# Variants of a minibinder against 4-oxalocrotonate tautomerase

The target was bacterial 4-oxalocrotonate tautomerase.

Target sequence: MPLVTVTLTKGKPQQYIEQVSGSINNALLESYMLPPNDLFQRFLQLEPGAFIYDRHYRGGPRSDDFILVEVKSNARRTEEKDAAFKSIVEHLSKSPGVRPEDVMIIFDSHSTAEDYSFGSGISANKN

Starting binder sequence: GLRDVPPENKPAARAELRFDIREHKDNIPYFKRSISGYQAQPDANSPKVQRLISKIKQRYANAKQDLKDSIADLAQ

Predicted complex (target, then binder):
Amino acid sequence: MPLVTVTLTKGKPQQYIEQVSGSINNALLESYMLPPNDLFQRFLQLEPGAFIYDRHYRGGPRSDDFILVEVKSNARRTEEKDAAFKSIVEHLSKSPGVRPEDVMIIFDSHSTAEDYSFGSGISANKN
Amino acid sequence: GLRDVPPENKPAARAELRFDIREHKDNIPYFKRSISGYQAQPDANSPKVQRLISKIKQRYANAKQDLKDSIADLAQ
Repeated sequence: MPLVTVTLTKGKPQQYIEQVSGSINNALLESYMLPPNDLFQRFLQLEPGAFIYDRHYRGGPRSDDFILVEVKSNARRTEEKDAAFKSIVEHLSKSPGVRPEDVMIIFDSHSTAEDYSFGSGISANKN
Repeated sequence: GLRDVPPENKPAARAELRFDIREHKDNIPYFKRSISGYQAQPDANSPKVQRLISKIKQRYANAKQDLKDSIADLAQ
């Protein structure tokens, strides 16, 4: 189960949000080997003054279209995360057309099934 | 395995192996669900989906072997 959180500047139409969502999901299906129905995403659309990032630190140049993609998941191999980095950027560049330099990705992948409940107070370790 | 780890490092090495075992135990059923999910899709026989199924099957097999290896390492 990956939970994806996407942070971007407010003002994009809903179609853009849907394209970002679909591109990240398709990328993770390929690189992270998700089952077809494992889709959990949230979008944080921030006012320009509330989303502060350096234009050049270890990358860039970053534009006003910069997006931060956080993937919270159970533990995975480095190779799978490397494949996900490339696939996410590639898919986003095609739909909706986000430049690679504008995509920052962070994995938080140190959890196990005992850390999750999908609902009803039932541990994922029990189902 | 743990037999060759210096005594002062054994607690950390043991904790890492226990985490690895939990990781593998989680991933095995997850990849099995992924395989079954794609096999049940209308386009399951397409070359793209078959390549994905094959990749996941290999990862599933690797996770099972990794679990076995981690359990053996912890026992030393």

All structures and binding outcomes described here were predicted by computation, and none was measured in an experiment.

## The central contacts and neighboring target loops

Round 1 swapped I to A at position 56, in the binder's second helix, and was predicted to impair binding. I56 had rested against target M33. The alanine variant could not be placed reliably on the target, so lost nonpolar contact was only a possible explanation. The starting sequence remained the working design.

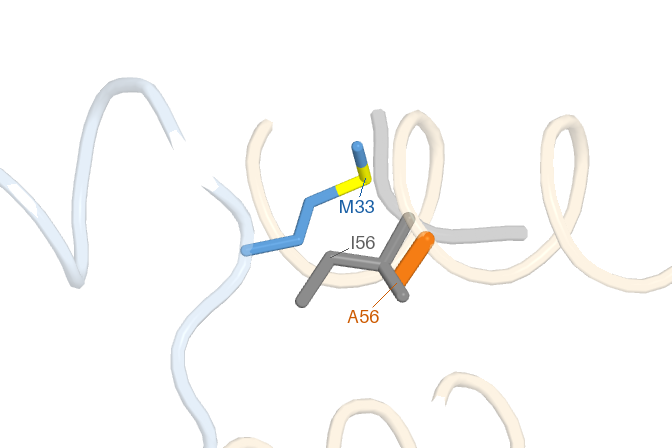
I to A at binder position 56 beside target M33, with the old side chain in gray, the new one in orange and target residues in blue. The close-ups each come from a single predicted structure, whose polar contacts are dashed; a bond that most other predictions lack is treated as absent in the text.

In round 2, F to Y at position 31, in the first helix, lowered predicted affinity. F31 had lain against target M33 and R76. The tyrosine kept the M33 contact and hydrogen-bonded to target E80, while contact with R76 passed to binder Y30. The new bond may not have repaid the cost of accommodating a polar hydroxyl.

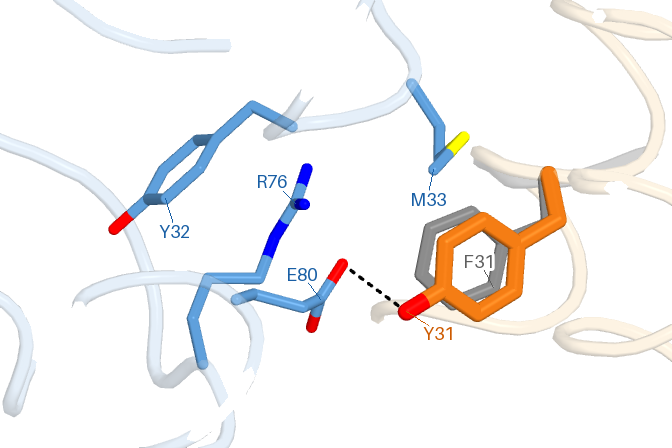
F to Y at binder position 31, with target Y32, M33, R76 and E80.

Round 3, F to N at position 31, was predicted to destabilize the complex greatly. No dependable bound arrangement emerged to show what replaced the ring's contacts with target M33 and R76. Together with the tyrosine result, this suggested a preference for a large, wholly nonpolar side chain, and F31 stayed.

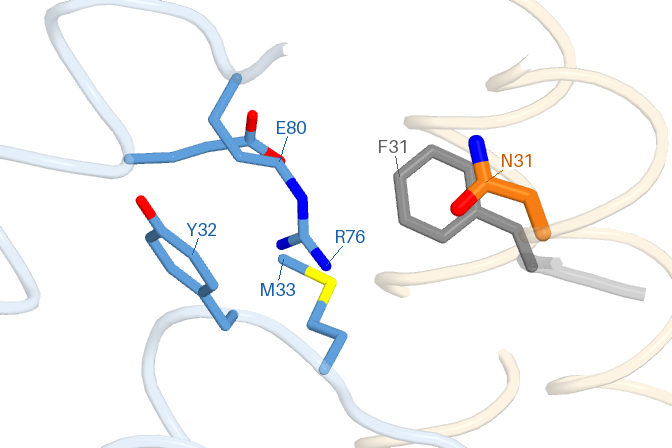
F to N at binder position 31, with target Y32, M33, R76 and E80.

G to V at position 37, the first-helix swap of round 4, was expected to hurt binding severely. The glycine had only grazed target P36, and the valine variant's placement was uncertain. A branched side chain may have crowded the target loop where the helix passed it.

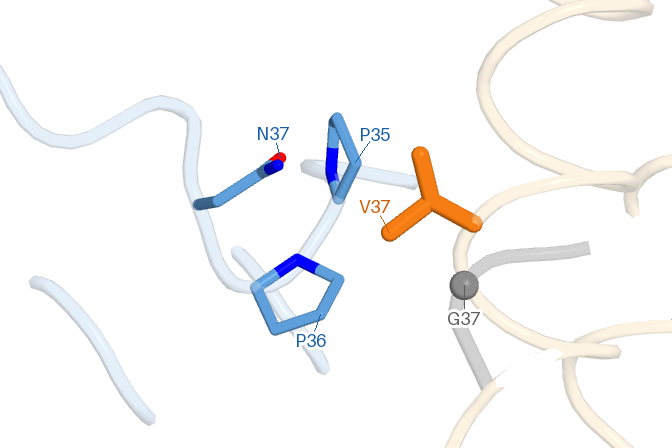
G to V at binder position 37, with target P35, P36 and N37.

Round 5 changed N to S at position 27, also in the first helix, and was predicted to be harmful. N27 had hydrogen-bonded to target N74 and the backbone of target A75. The shorter serine might not have reached these partners, although the modelled complex was too uncertain to confirm this.

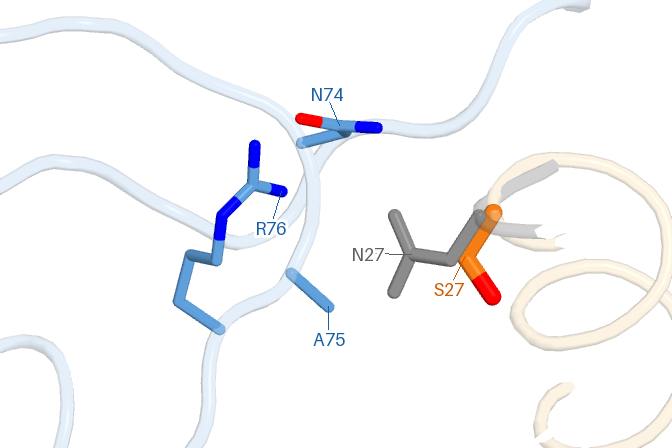
N to S at binder position 27, with target N74, A75 and R76.

Round 6 combined F to Y at position 19, in the first helix, with R to F at position 59, in the second, and predicted affinity was lower. F19 had contacted target A75, H110 and T112, whereas the tyrosine retained only A75. F59 stayed against target M33 and E80 but gave up the arginine's salt bridge to E80 and its contact with the like-charged target R77. Neither swap could be blamed individually, and the pair was dropped.

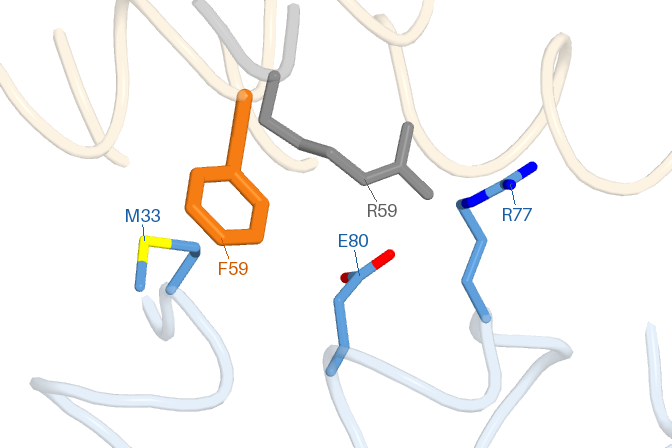
R to F at binder position 59, with target M33, R77 and E80.

In round 7, E to A at position 23, in the first helix, was predicted to improve binding. The glutamate had pressed against target A75 without a salt bridge to the target, while the alanine only brushed target A75 and T112. Shielding an unpaired carboxylate from water is costly, so removing it may have been worth more than the contact lost. A23 entered the working design.

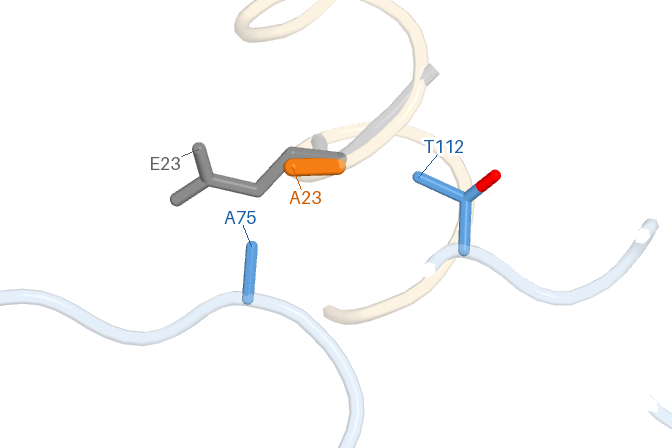
E to A at binder position 23, with target A75 and T112.

Round 8 repeated I to A at position 56, now alongside A23, and was predicted to stabilize the complex. Like the isoleucine, A56 touched target M33. Elsewhere, binder F19 gained contact with target S111, and binder R22 settled against target E114. Binder Y38 lost contact with target P35 but hydrogen-bonded to the backbone of target L29.

These scattered changes suggested that the smaller side chain let the binder sit differently. Since the same swap had been predicted to hurt in round 1, its value apparently depended on the residue at position 23. A56 was carried forward.

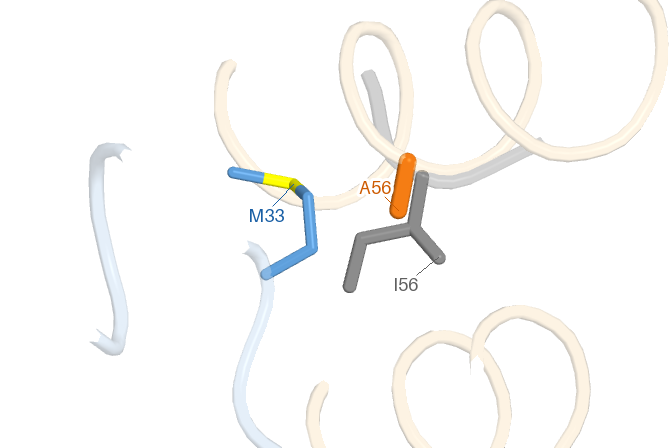
I to A at binder position 56, with target M33.

## Polar contacts and the patch around target T112

Round 9 swapped S to A at position 34, in the first helix, and predicted affinity fell. Both residues contacted target P35, but only the serine hydrogen-bonded to the backbone of target M33. Loss of that hydroxyl was the likely cause, and S34 was retained.

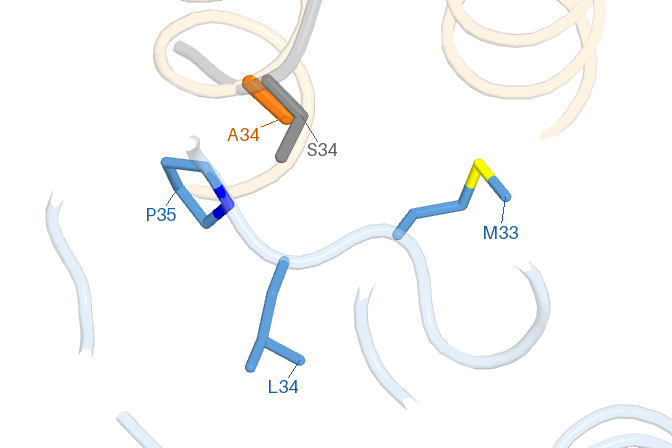
S to A at binder position 34, with target M33, L34 and P35.

R to F at position 22, made in the first helix in round 10, was predicted to impair binding sharply. R22 had lain along target T112 and E114 and formed a salt bridge with the latter. The phenylalanine kept only T112, and binder F19 lost contact with target S111. An aromatic ring seemed a poor substitute for the charge pair.

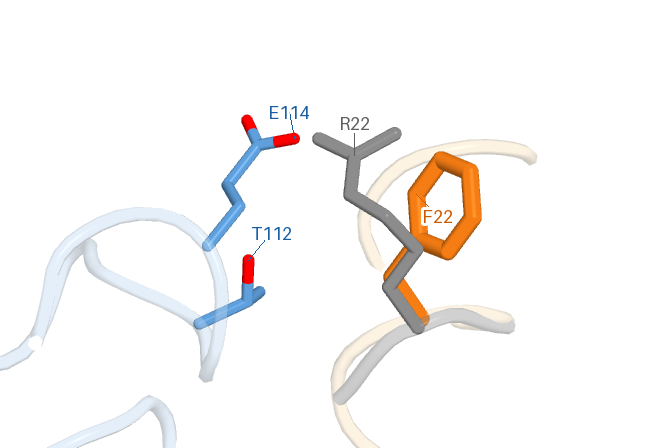
R to F at binder position 22, with target T112 and E114.

Round 11, A to D at position 23, gave much lower predicted affinity. Where the alanine had made only glancing contact, the aspartate sat against target A75. Binder R22 gained a hydrogen bond to target T112 and a salt bridge to target D115, but binder F19, a helical turn from the swap, lost target A75, H110 and S111. Both acidic residues tried here fared worse than alanine, suggesting that a carboxylate suited this spot poorly.

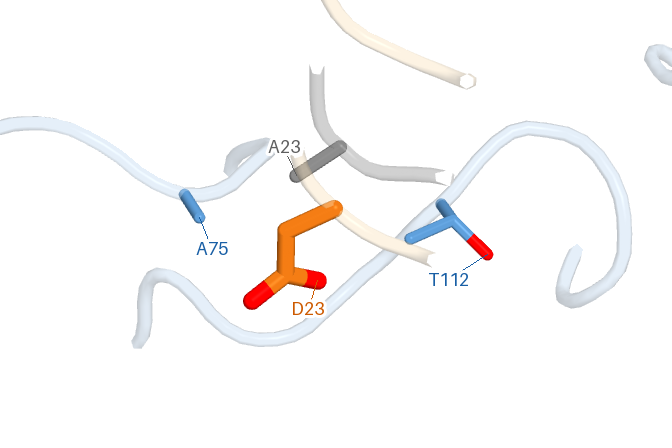
A to D at binder position 23, with target A75 and T112.

In round 12, D to A at position 66, in the second helix, was expected to hurt. D66 had formed a salt bridge with target R77, whereas the alanine had no lasting contact with the target. Binder F19 also parted from target S111, and binder Y38 from target M33. The salt bridge may therefore have helped position the binder as a whole, and D66 stayed.

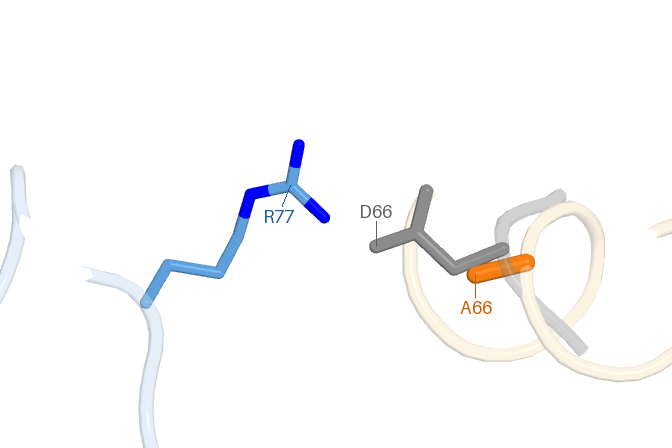
D to A at binder position 66, with target R77.

Round 13 paired F to H at position 19 with S to P at position 34 and was predicted to be very harmful. H19 kept target T112 and hydrogen-bonded to the backbone of target H110, but lacked the phenylalanine's broader packing. P34 touched target P35 without the serine's bond to target M33.

Binder N62 gained contact with target R77, but binder N27 and Y38 lost hydrogen bonds to target R76 and L29, respectively, and binder Y30 left target L34. Proline may have distorted the first helix, although the effects of the two swaps could not be separated.

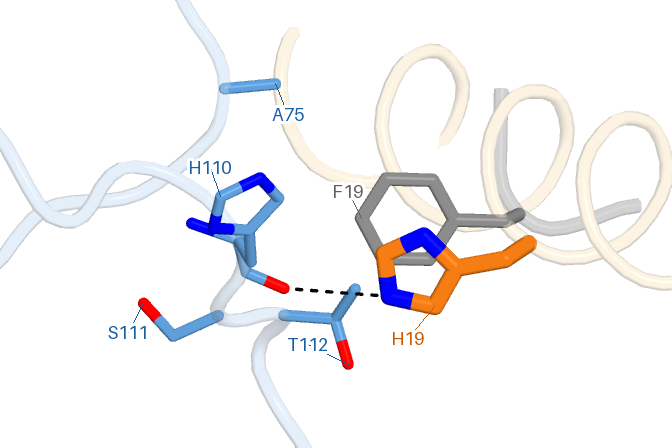
F to H at binder position 19, with target A75, H110, S111 and T112.

## The surface from target L29 to P36

Round 14 combined Q to M at position 41, in the loop between the binder's helices, with R to F at position 59, and predicted affinity was higher. M41 contacted target P36 as the glutamine had, but with a less polar side chain. R59 had hydrogen-bonded to the backbone of target S31 and formed a salt bridge with target E80, while lying near the like-charged target R76. F59 gave up these interactions, kept the packing against target M33 and E80, and added target Y32.

Binder N62 gained target R77, while binder N27 lost hydrogen bonds to target N74 and R76, and binder Y38 lost target M33. Better nonpolar packing and less charge repulsion may have outweighed the losses. Neither swap was tested alone, however, and F59 had also been part of the unfavorable pair in round 6. Both joined the working design.

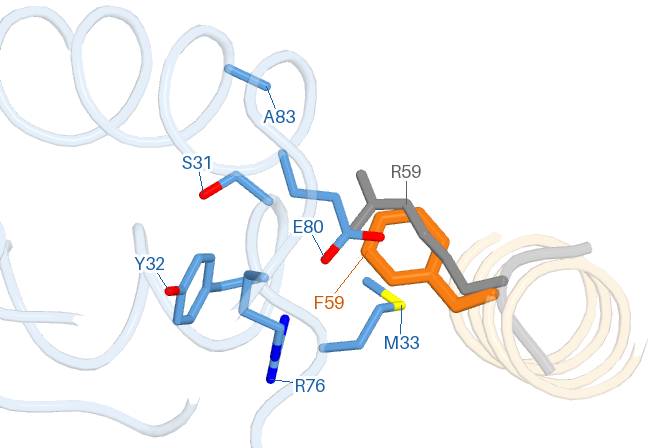
R to F at binder position 59, with target S31, Y32, M33, R76, E80 and A83.

Round 15 made two first-helix swaps, D to S at position 26 and Y to I at position 38, which together were predicted to be harmless but no help. S26 preserved the aspartate's contacts with target T112 and A113, including the hydrogen bond to the A113 backbone. I38 still touched target L29 and P36, but lost the tyrosine's packing against target L34 and its bonds to the L29 and L34 backbone.

Binder S34 gained packing against target M33 and binder K48 formed a salt bridge with target E30, while binder F19 lost target S111. Gains and losses may have balanced, and the working design was unchanged.

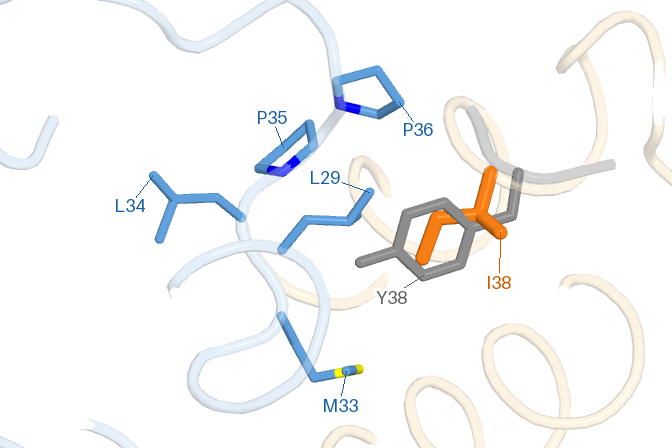
Y to I at binder position 38, with target L29, M33, L34, P35 and P36.

In round 16, K to Y at position 48, in the second helix, left predicted affinity about the same. The lysine had scarcely reached target E30, whereas the tyrosine lay against it and formed a hydrogen bond. The contacts did not explain why this brought no benefit, and the swap was not kept.

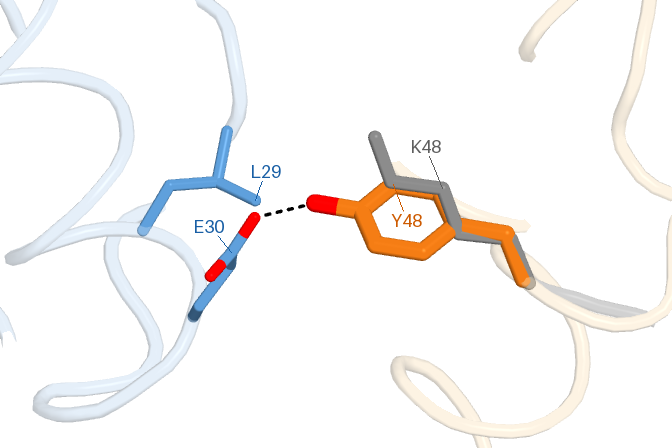
K to Y at binder position 48, with target L29 and E30.

## The interface as a whole

The best design was the one from round 14. It carried E to A at position 23, Q to M at position 41, I to A at position 56 and R to F at position 59. Its predicted affinity was far higher than that of the start, and its interface was modelled with confidence.

Final binder sequence: GLRDVPPENKPAARAELRFDIRAHKDNIPYFKRSISGYQAMPDANSPKVQRLISKAKQFYANAKQDLKDSIADLAQ

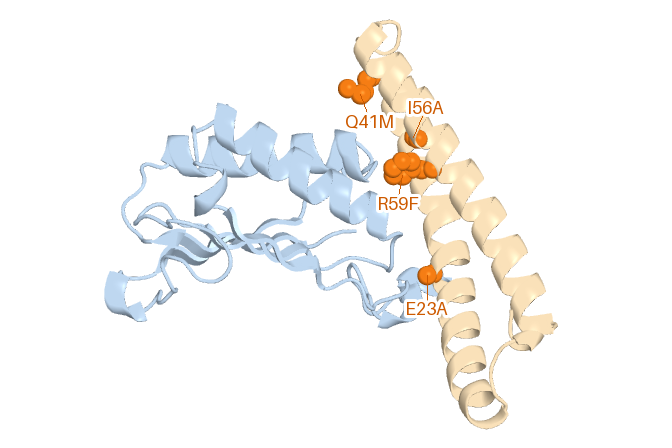
The whole final complex, with the target in pale blue, the binder in pale orange and the side chains that differ from the start as orange spheres.

The predictions favored nonpolar side chains around target M33: phenylalanine at binder position 31, alanine at 56 once A23 was present, and phenylalanine at 59 when paired with methionine at 41, which met target P36. Near target A75 and T112, they favored a small, uncharged residue at binder position 23, and the best design kept the broad packing of F19 beside it.

The favored polar residues had specific partners. Binder N27 and S34 hydrogen-bonded to the target backbone, while binder R22 and D66 paired with target E114 and R77, respectively. Binder positions 26 and 38, changed together, and position 48 tolerated the alternatives tried.

The predictions argued against an acid at binder position 23, added polarity at 31, valine in place of glycine at 37 and, less certainly, proline at 34 or a more polar ring at 19. They also disfavored giving up the hydrogen-bonding side chains at 27 and 34 or the complementary charges at 22 and 66.